Side-chain swaps in an antibody against a DinB family protein

The antibody Fv covered a largely helical surface of its target, a DinB family protein from Actinomycetes. This surface was rich in arginines, interspersed with acidic and hydrophobic side chains. All structures and binding effects described here were predicted by computation, and none was measured.

Target sequence: MTPPTPPANEIQQLRLRQLVAFLRESAQILADWDAYSDQACDPDTFQPLDDLAYGLRQRRRDADTWRSFNRVRHFADDLLDVAEEQLAQLPEKSRTQWHWQITELRTALDELRALQAEWLDLRTTAAAHARPGTEAYDESLAERNAEAWHYLGTWALHGQAVLDIHTAAHHQPLPPPFAPMPPQAPHATAAKPTRAGR

Starting antibody: VH: QVQLVQSGAEVKKPGASVKVSCKASGYTFTDYYFHWVRQAPGQGLEWMGEIDVEIDFTNYNEKFNTRVTMTRDTSTSTVYMELSSLRSEDTAVYYCVLRINGKTVPYNVYWGQGTTVTVSS VL: DIQLTQSPSFLSASVGDRVTITCSASTSVLDIEWYQQKPGKAPKLLIYTTSTLQSGVPSRFSGSGSGTEFTLTISSLQPEDFATYYCHQDFSRVPTFGQGTKLEIK

Folding the sequences together gives this model.
Amino acid sequence: MTPPTPPANEIQQLRLRQLVAFLRESAQILADWDAYSDQACDPDTFQPLDDLAYGLRQRRRDADTWRSFNRVRHFADDLLDVAEEQLAQLPEKSRTQWHWQITELRTALDELRALQAEWLDLRTTAAAHARPGTEAYDESLAERNAEAWHYLGTWALHGQAVLDIHTAAHHQPLPPPFAPMPPQAPHATAAKPTRAGR
Amino acid sequence: QVQLVQSGAEVKKPGASVKVSCKASGYTFTDYYFHWVRQAPGQGLEWMGEIDVEIDFTNYNEKFNTRVTMTRDTSTSTVYMELSSLRSEDTAVYYCVLRINGKTVPYNVYWGQGTTVTVSS
Amino acid sequence: DIQLTQSPSFLSASVGDRVTITCSASTSVLDIEWYQQKPGKAPKLLIYTTSTLQSGVPSRFSGSGSGTEFTLTISSLQPEDFATYYCHQDFSRVPTFGQGTKLEIK
């Protein structure tokens, strides 16, 4: 006898575990970046001591954060849809901040989807960008990943709300984190100095 | 229902390159990402890298970074792994691996049947 | 990278025995997976999220653990269970496997 497809609740639990993994990984990526940046810049001018090394390290931060988000990217919209349904079932007093956070997460997801679509269009219309390891590919990808970092930061900062809403709606605690997640610096959508020497 | 079918065994000389294919069926090809894992005779499993076929994005184990290239062809639902500058220690079975965490297919990790690559003088 | 060390590397046991394999991570991970591999075959997923059995896996298999220490238990060993077992983590940039535990008939 073939086992049945897992119930919808079981699928949601697996998805939430991937979100936990993203939140932990993104927090670690940011912490490692902050530690690097603190050592890599002149404390008086805030300019990198080595522009090339700083830029390459920053590209690694951006790429690693996007790769971590791949854990949830395919079902991130489903996570938000379920969270909105759960939120509608909760007392009004618990809904104000979570509603705002879900809105921020959805806006950021829309922007990430747009960047992905733009990247795929570039890949299909510009043969020089077709191969990983070429300068054309690597520079364009780094630019996309740098822009995406702001929206991935929104998910890193506010993604916990999806988990909190789930717990409130189902009275089911998620697996404890192996370490408390540190507070993350806000990723502003406004212009911030994100490029060295600018 | 999800199936990964890999290309056939290869025998190569040191310094040559090998390109292994992995054809996927039974799901929407661009929704997930693939890993490549190898296993030398009598040895354990070694992760080589991954490709996110939707965004065409790769992440390689630095051990192989200068020698490995992973690509995909969405029109044929196929991913490729090419390993260059082959050495005798590259003799192994090479697996493509698909991790599914999707909307309509239950969680699973699917492995291709493996492709034996032998590197000898 | 996160190193996974399995213990024991080799185990000889009889049909009906209860066996336990441990997996120790060099730093904390959220979850691990367990794979079974028979000679000439690709690995097969047994357990994901530390303790959840994949569909079709017999209930004699169980997983537990958290942080850095994880176990796979087979409550009553069957002839088809003689294989090599690997733990696996996917919580770092480079996913890693344990070195494997070969389970042979006594």
């Amino acid at each position: 006898m073939t086992p049945p497809t897992p119930p919808a609740n079981e699928i949601q639990q697996l998805r939430l575990r991937q979100l936990v993994a993203f939140l932990r990984e993104s927090a670690q990526i940011l912490a490692d970046w902050d530690a690097y940046s603190d050592q890599a810049c002149d404390p008086d001018t805030f300019q990198p001591l080595d522009d090339l090394a700083y830029g390459l390290r920053q590209r690694r931060r951006d790429a690693d954060t996007w790769r971590s988000f791949n854990r949830v990217r395919h079902f991130a919209d489903d996570l938000l849809d379920v969270a909105e349904e759960q939120l509608a079932q909760l007392p009004e007093k618990s809904r104000t901040q979570w509603h705002w956070q879900i809105t921020e997460l959805r806006t950021a997801l829309d922007e990430l989807r747009a960047l992905q679509a733009e990247w795929l269009d570039l890949r299909t219309t510009a043969a020089a960008h077709a191969r990983p390891g070429t300068e054309a590919y690597d520079e364009s990808l780094a630019e996309r990943n740098a822009e995406a970092w702001h929206y991935l930061g929104t998910w890193a900062l506010h993604g916990q709300a999806v988990l909190d809403i789930h717990t409130a709606a189902h009275h089911q605690p998620l697996p404890p984190p192996f370490a408390p997640m540190p507070p993350q610096a806000p990723h502003a959508t406004a212009a911030k100095p994100t490029r060295a020497g600018r | 229902q999800v199936q990964l079918v890999q290309s056939g065994a290869e025998v190569k000389k040191p310094g040559a390159s090998v390109k292994v294919s992995c054809k996927a069926s039974g799901y929407t090809f661009t929704d997930y990402y693939f890993h490549w894992v190898r296993q030398a005779p009598g040895q354990g499993l070694e992760w080589m890298g991954e490709i996110d076929v939707e965004i065409d994005f790769t992440n390689y184990n630095e051990k192989f970074n200068t020698r490995v290239t992973m690509t995909r062809d969405t029109s044929t639902s196929t991913v490729y792994m090419e390993l260059s500058s082959l050495r005798s220690e590259d003799t192994a079975v090479y697996y493509c691996v698909l991790r599914i965490n999707g909307k309509t297919v239950p969680y699973n990790v699917y492995w291709g049947q493996g492709t034996t690559v032998t590197v000898s003088s | 990278d996160i190193q996974l060390t399995q213990s024991p590397s080799f185990l000889s046991a009889s049909v009906g025995d209860r066996v336990t394999i441990t997996c120790s991570a060099s730093t904390s991970v959220l979850d691990i997976e367990w794979y079974q591999q028979k000679p000439g075959k690709a690995p097969k997923l047994l357990i994901y999220t530390t303790s959840t059995l994949q569909s079709g896996v017999p209930s004699r298999f169980s997983g537990s653990g958290s942080g850095t220490e994880f176990t796979l238990t087979i409550s009553s060993l069957q002839p088809e269970d003689f294989a090599t077992y690997y733990c696996h983590q996917d919580f770092s940039r480079v996913p890693t496997f344990g070195q494997g535990t070969k389970l042979e008939i006594k």

Numbering runs sequentially along each chain rather than following an antibody scheme. Each candidate was compared with its parent, the best design up to that point.

1. Heavy-chain E54R ranked far worse and was dropped. Glu54 had formed a salt bridge with target Arg73 and hydrogen bonds with His74 and Gln116. The variant could not be placed reliably, but an arginine here would probably turn attraction to Arg73 into repulsion.

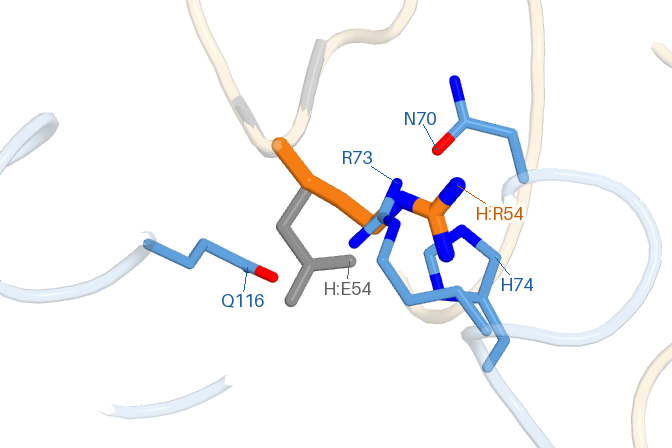
Heavy-chain E54R overlaid on the parent's pose, with the old side chain gray, the new one orange, and target Asn70, Arg73, His74 and Gln116 blue. Only one of the repeated predictions is pictured each time, with dashes for its possible hydrogen bonds; some don't hold up in repeat predictions, and the text doesn't count them.

2. Heavy-chain N101I with light-chain L30Y/T49Q left predicted binding about unchanged, so the parent stayed. Ile101 rested against target Gln18 and Phe75, which asparagine had only grazed. Tyr30 exchanged target Ala21 and Arg24 for Arg17 and Phe178, while Gln49 added Leu14. Losses elsewhere, including a hydrogen bond to target His74, may have offset the gains.

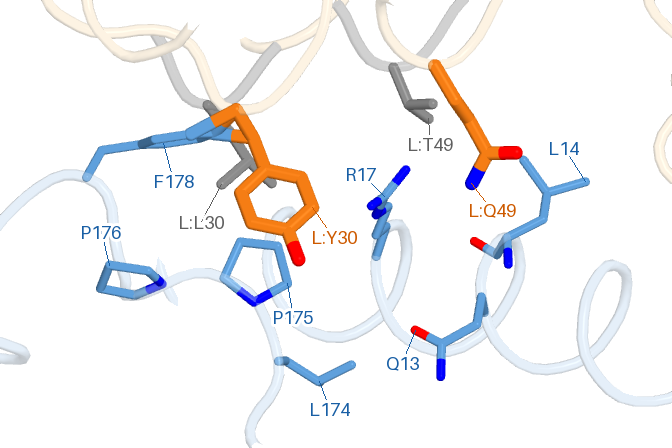
Light-chain L30Y/T49Q near target Leu14, Arg17 and Phe178.

3. The predicted effect of light-chain D90M was neutral, and it was not kept. Both residues hydrogen-bonded to target Arg71 through their backbone, which probably explained the tolerance for a different side chain.

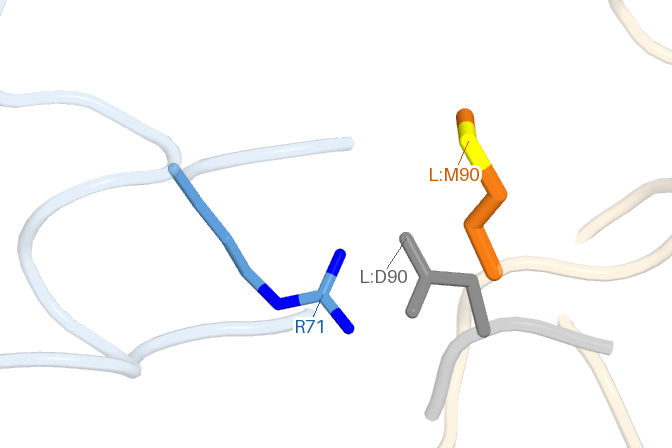
Light-chain D90M beside target Arg71.

4. Heavy-chain Y107D was predicted to boost binding and entered the parent. Tyrosine had merely brushed target Leu14, and aspartate found no steady partner. Elsewhere, bonds to target His74 and Asp78 disappeared, so the contacts did not explain the gain.

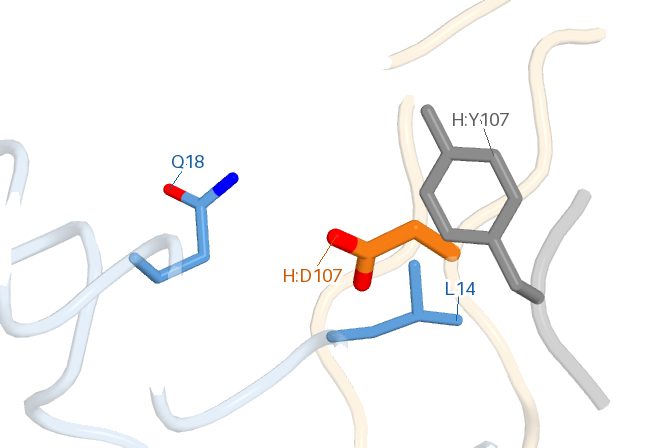
Heavy-chain Y107D with target Leu14 and Gln18.

5. Heavy-chain N59D ranked worse and was discarded. Aspartate kept asparagine's packing against target Arg67 and added a salt bridge. However, heavy-chain Lys103 lost contacts with target Arg15 and His74, and light-chain Leu30 lost target Val20, perhaps outweighing the new charge pair.

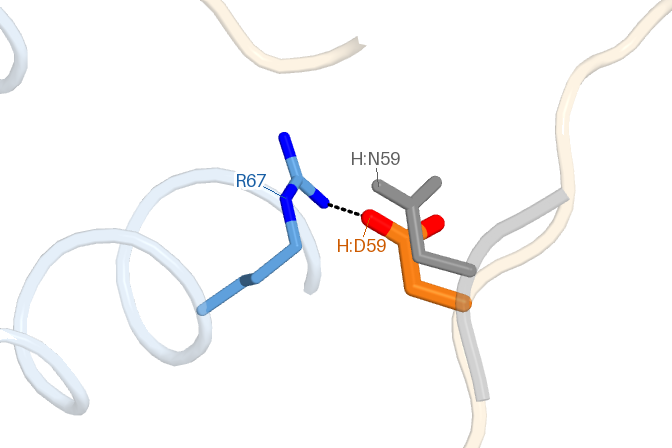
Heavy-chain N59D beside target Arg67.

6. Light-chain S28L was predicted to diminish binding sharply, so serine remained. Ser28 had no lasting contact with the target, and the variant gave no trustworthy complex, leaving the cause unclear.

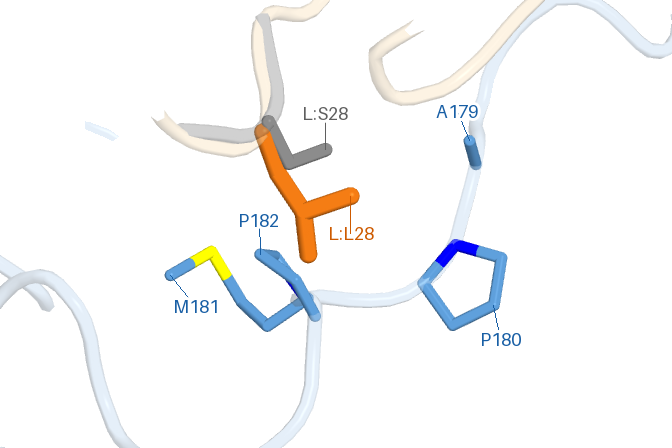
Light-chain S28L overlaid on the parent's pose, near target Ala179, Pro180, Met181 and Pro182.

7. For heavy-chain D56W the predicted effect was negative, and the parent stood. Asp56 had made a salt bridge with target Arg123 and a backbone hydrogen bond to Tyr137. Tryptophan simply lay against Tyr137, apparently a poor exchange for those polar bonds.

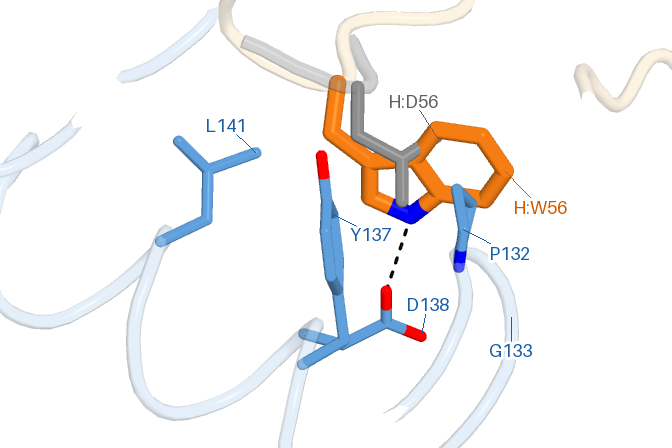
Heavy-chain D56W, with the parent overlaid on the new pose, near target Pro132, Tyr137 and Leu141.

8. Heavy-chain G102S with light-chain S92G/R93S ranked better, and all three swaps were carried forward. Ser93 preserved packing against target Asp64 while removing a positive charge near Arg60. Gly92 made backbone hydrogen bonds to target Glu25 and Arg67, where serine had only skimmed Glu25. Position 102 stayed marginal, although neighboring heavy-chain Lys103 regained its salt bridge with target Asp78. Reduced repulsion and a more flexible backbone plausibly helped, but no swap was tested alone.

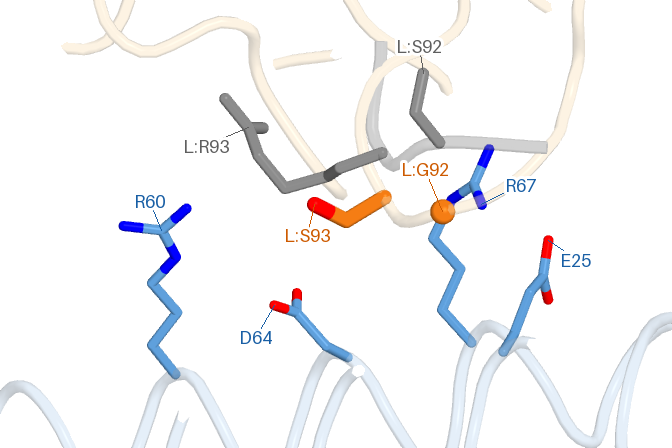
Light-chain S92G/R93S among target Glu25, Arg60, Asp64 and Arg67.

9. Heavy-chain Y33L ranked level with the parent and was not adopted. Tyrosine had packed against and hydrogen-bonded to target Asn70, whereas leucine held no stable contact. New contacts elsewhere, with target Arg73 and His74, may have compensated.

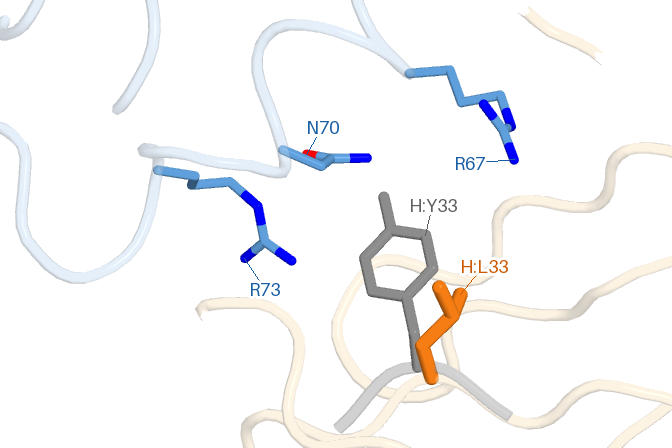
Heavy-chain Y33L near target Arg67, Asn70 and Arg73.

10. The candidate carrying heavy-chain E50I/F57Y/T104N was predicted to bind far worse and was set aside. Glu50 had formed a salt bridge with target Arg67, Phe57 had leaned on target Leu141, and Thr104 had made only glancing contacts. Losing the bridge was a plausible cause, but simultaneous swaps and an uncertain pose prevented a firm assignment.

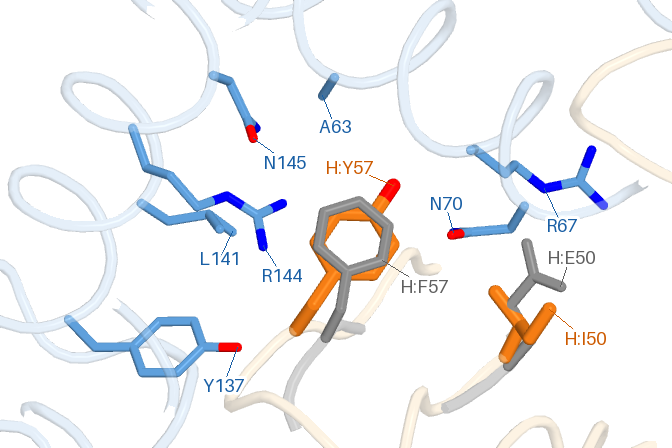
Heavy-chain E50I/F57Y overlaid on the parent's pose, near target Arg67, Asn70, Leu141 and Arg144.

11. Heavy-chain K103Y had a strongly negative predicted effect and was rejected. Lysine had paired with target Asp77 and Asp78, packed against Phe75, and made a backbone hydrogen bond to Arg15. No dependable pose emerged for tyrosine, probably because a neutral ring could not satisfy this acidic patch.

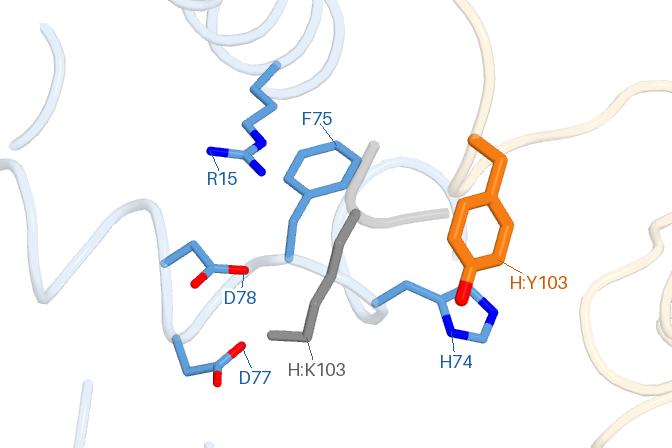
Heavy-chain K103Y overlaid on the parent's pose, near target Arg15, Phe75, Asp77 and Asp78.

12. With heavy-chain Y32G, the candidate was predicted to bind better and became the parent. Neither residue touched the target steadily. Elsewhere, the light chain gained contacts with target Glu25, Ile29 and Asp64, while heavy-chain Asn101 lost hydrogen bonds. Removing the ring may have let the loops settle differently.

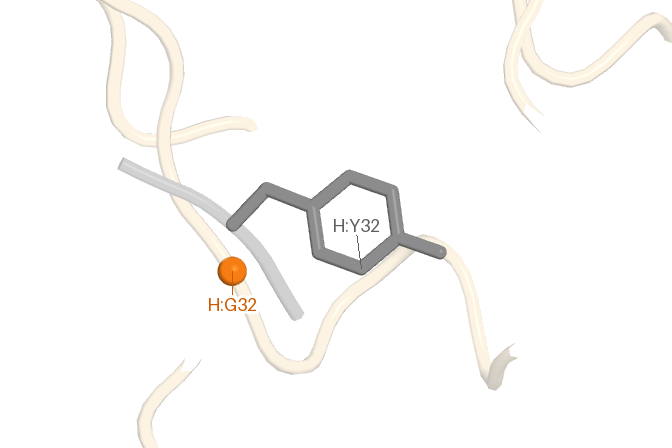
Heavy-chain Y32G, with no target residue close enough to draw.

13. The predicted effect of heavy-chain F57E was positive, and the swap was retained. Glutamate maintained the packing against target Leu141 and added a salt bridge with Arg144, suggesting that its methylene groups and charged tip suited this mixed site. The gain came even though heavy-chain Asp52 and Glu54 lost their bridges to target Arg73.

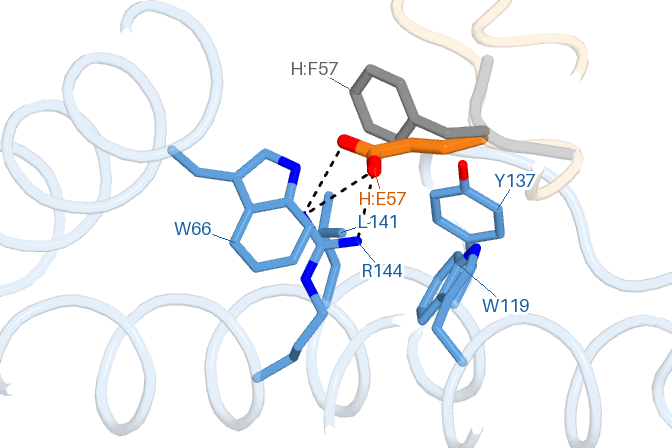
Heavy-chain F57E near target Trp66, Tyr137, Leu141 and Arg144.

14. Heavy-chain D107Y, a reversal of the earlier swap, ranked about the same, so aspartate stayed. Both side chains packed against target Gln18. Aspartate's earlier advantage therefore seemed to depend on the surrounding design.

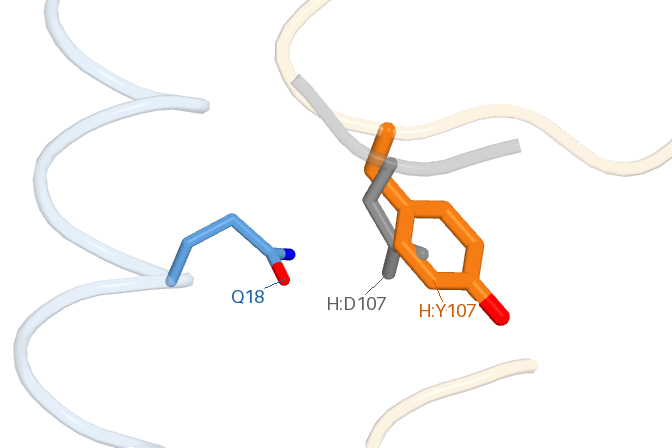
Heavy-chain D107Y beside target Gln18.

15. Heavy-chain Y110F made little difference to predicted binding and was left out. Removing the hydroxyl ended the packing against target Pro3, suggesting that this contact contributed little.

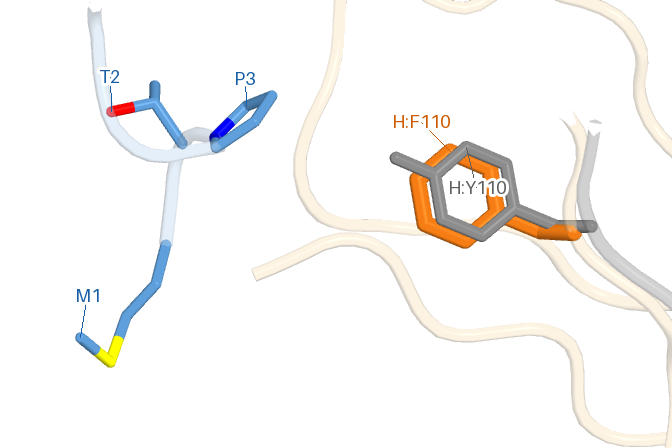
Heavy-chain Y110F near target Met1, Thr2 and Pro3.

Candidate 13 was the best design overall, carrying heavy-chain Y32G/F57E/G102S/Y107D and light-chain S92G/R93S. It ranked far better than the start, and its interface was predicted with confidence.

Final antibody: VH: QVQLVQSGAEVKKPGASVKVSCKASGYTFTDGYFHWVRQAPGQGLEWMGEIDVEIDETNYNEKFNTRVTMTRDTSTSTVYMELSSLRSEDTAVYYCVLRINSKTVPDNVYWGQGTTVTVSS VL: DIQLTQSPSFLSASVGDRVTITCSASTSVLDIEWYQQKPGKAPKLLIYTTSTLQSGVPSRFSGSGSGTEFTLTISSLQPEDFATYYCHQDFGSVPTFGQGTKLEIK

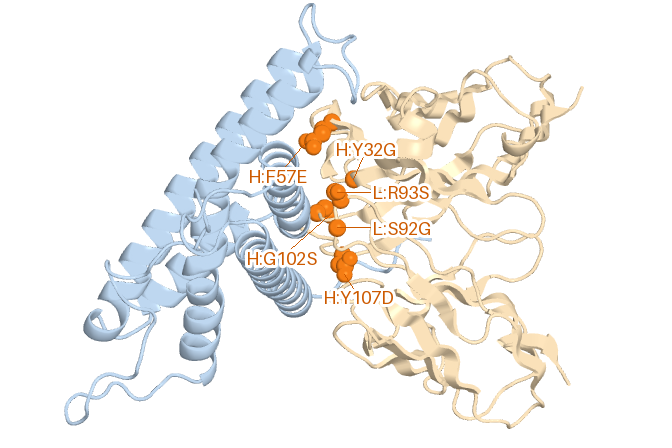
The final complex, with the target pale blue, the antibody pale orange, and side chains that differ from the start as orange spheres.

The predictions favored matching charges site by site. On the heavy chain, this meant acidic Glu50, Asp56 and Glu57 facing target Arg67, Arg123 and Arg144, respectively, and basic Lys103 facing target Asp78. Heavy-chain Glu54 supplied a hydrogen bond to target His74. Hydrophobic packing came from heavy-chain Ile55 on target Trp119 and Leu120, heavy-chain Pro106 on Leu14 and Phe75, and light-chain Phe91 on Ile29, although these positions were never varied. Small residues were favored at heavy-chain 32 and, within a combined change, at light-chain 92 and 93.

The predictions disfavored arginine at heavy-chain 54, aromatic replacements for the charges at heavy-chain 56 and 103, and leucine at light-chain 28. They also disfavored aspartate at heavy-chain 59, a reminder to weigh any added salt bridge against changes across the rest of the interface.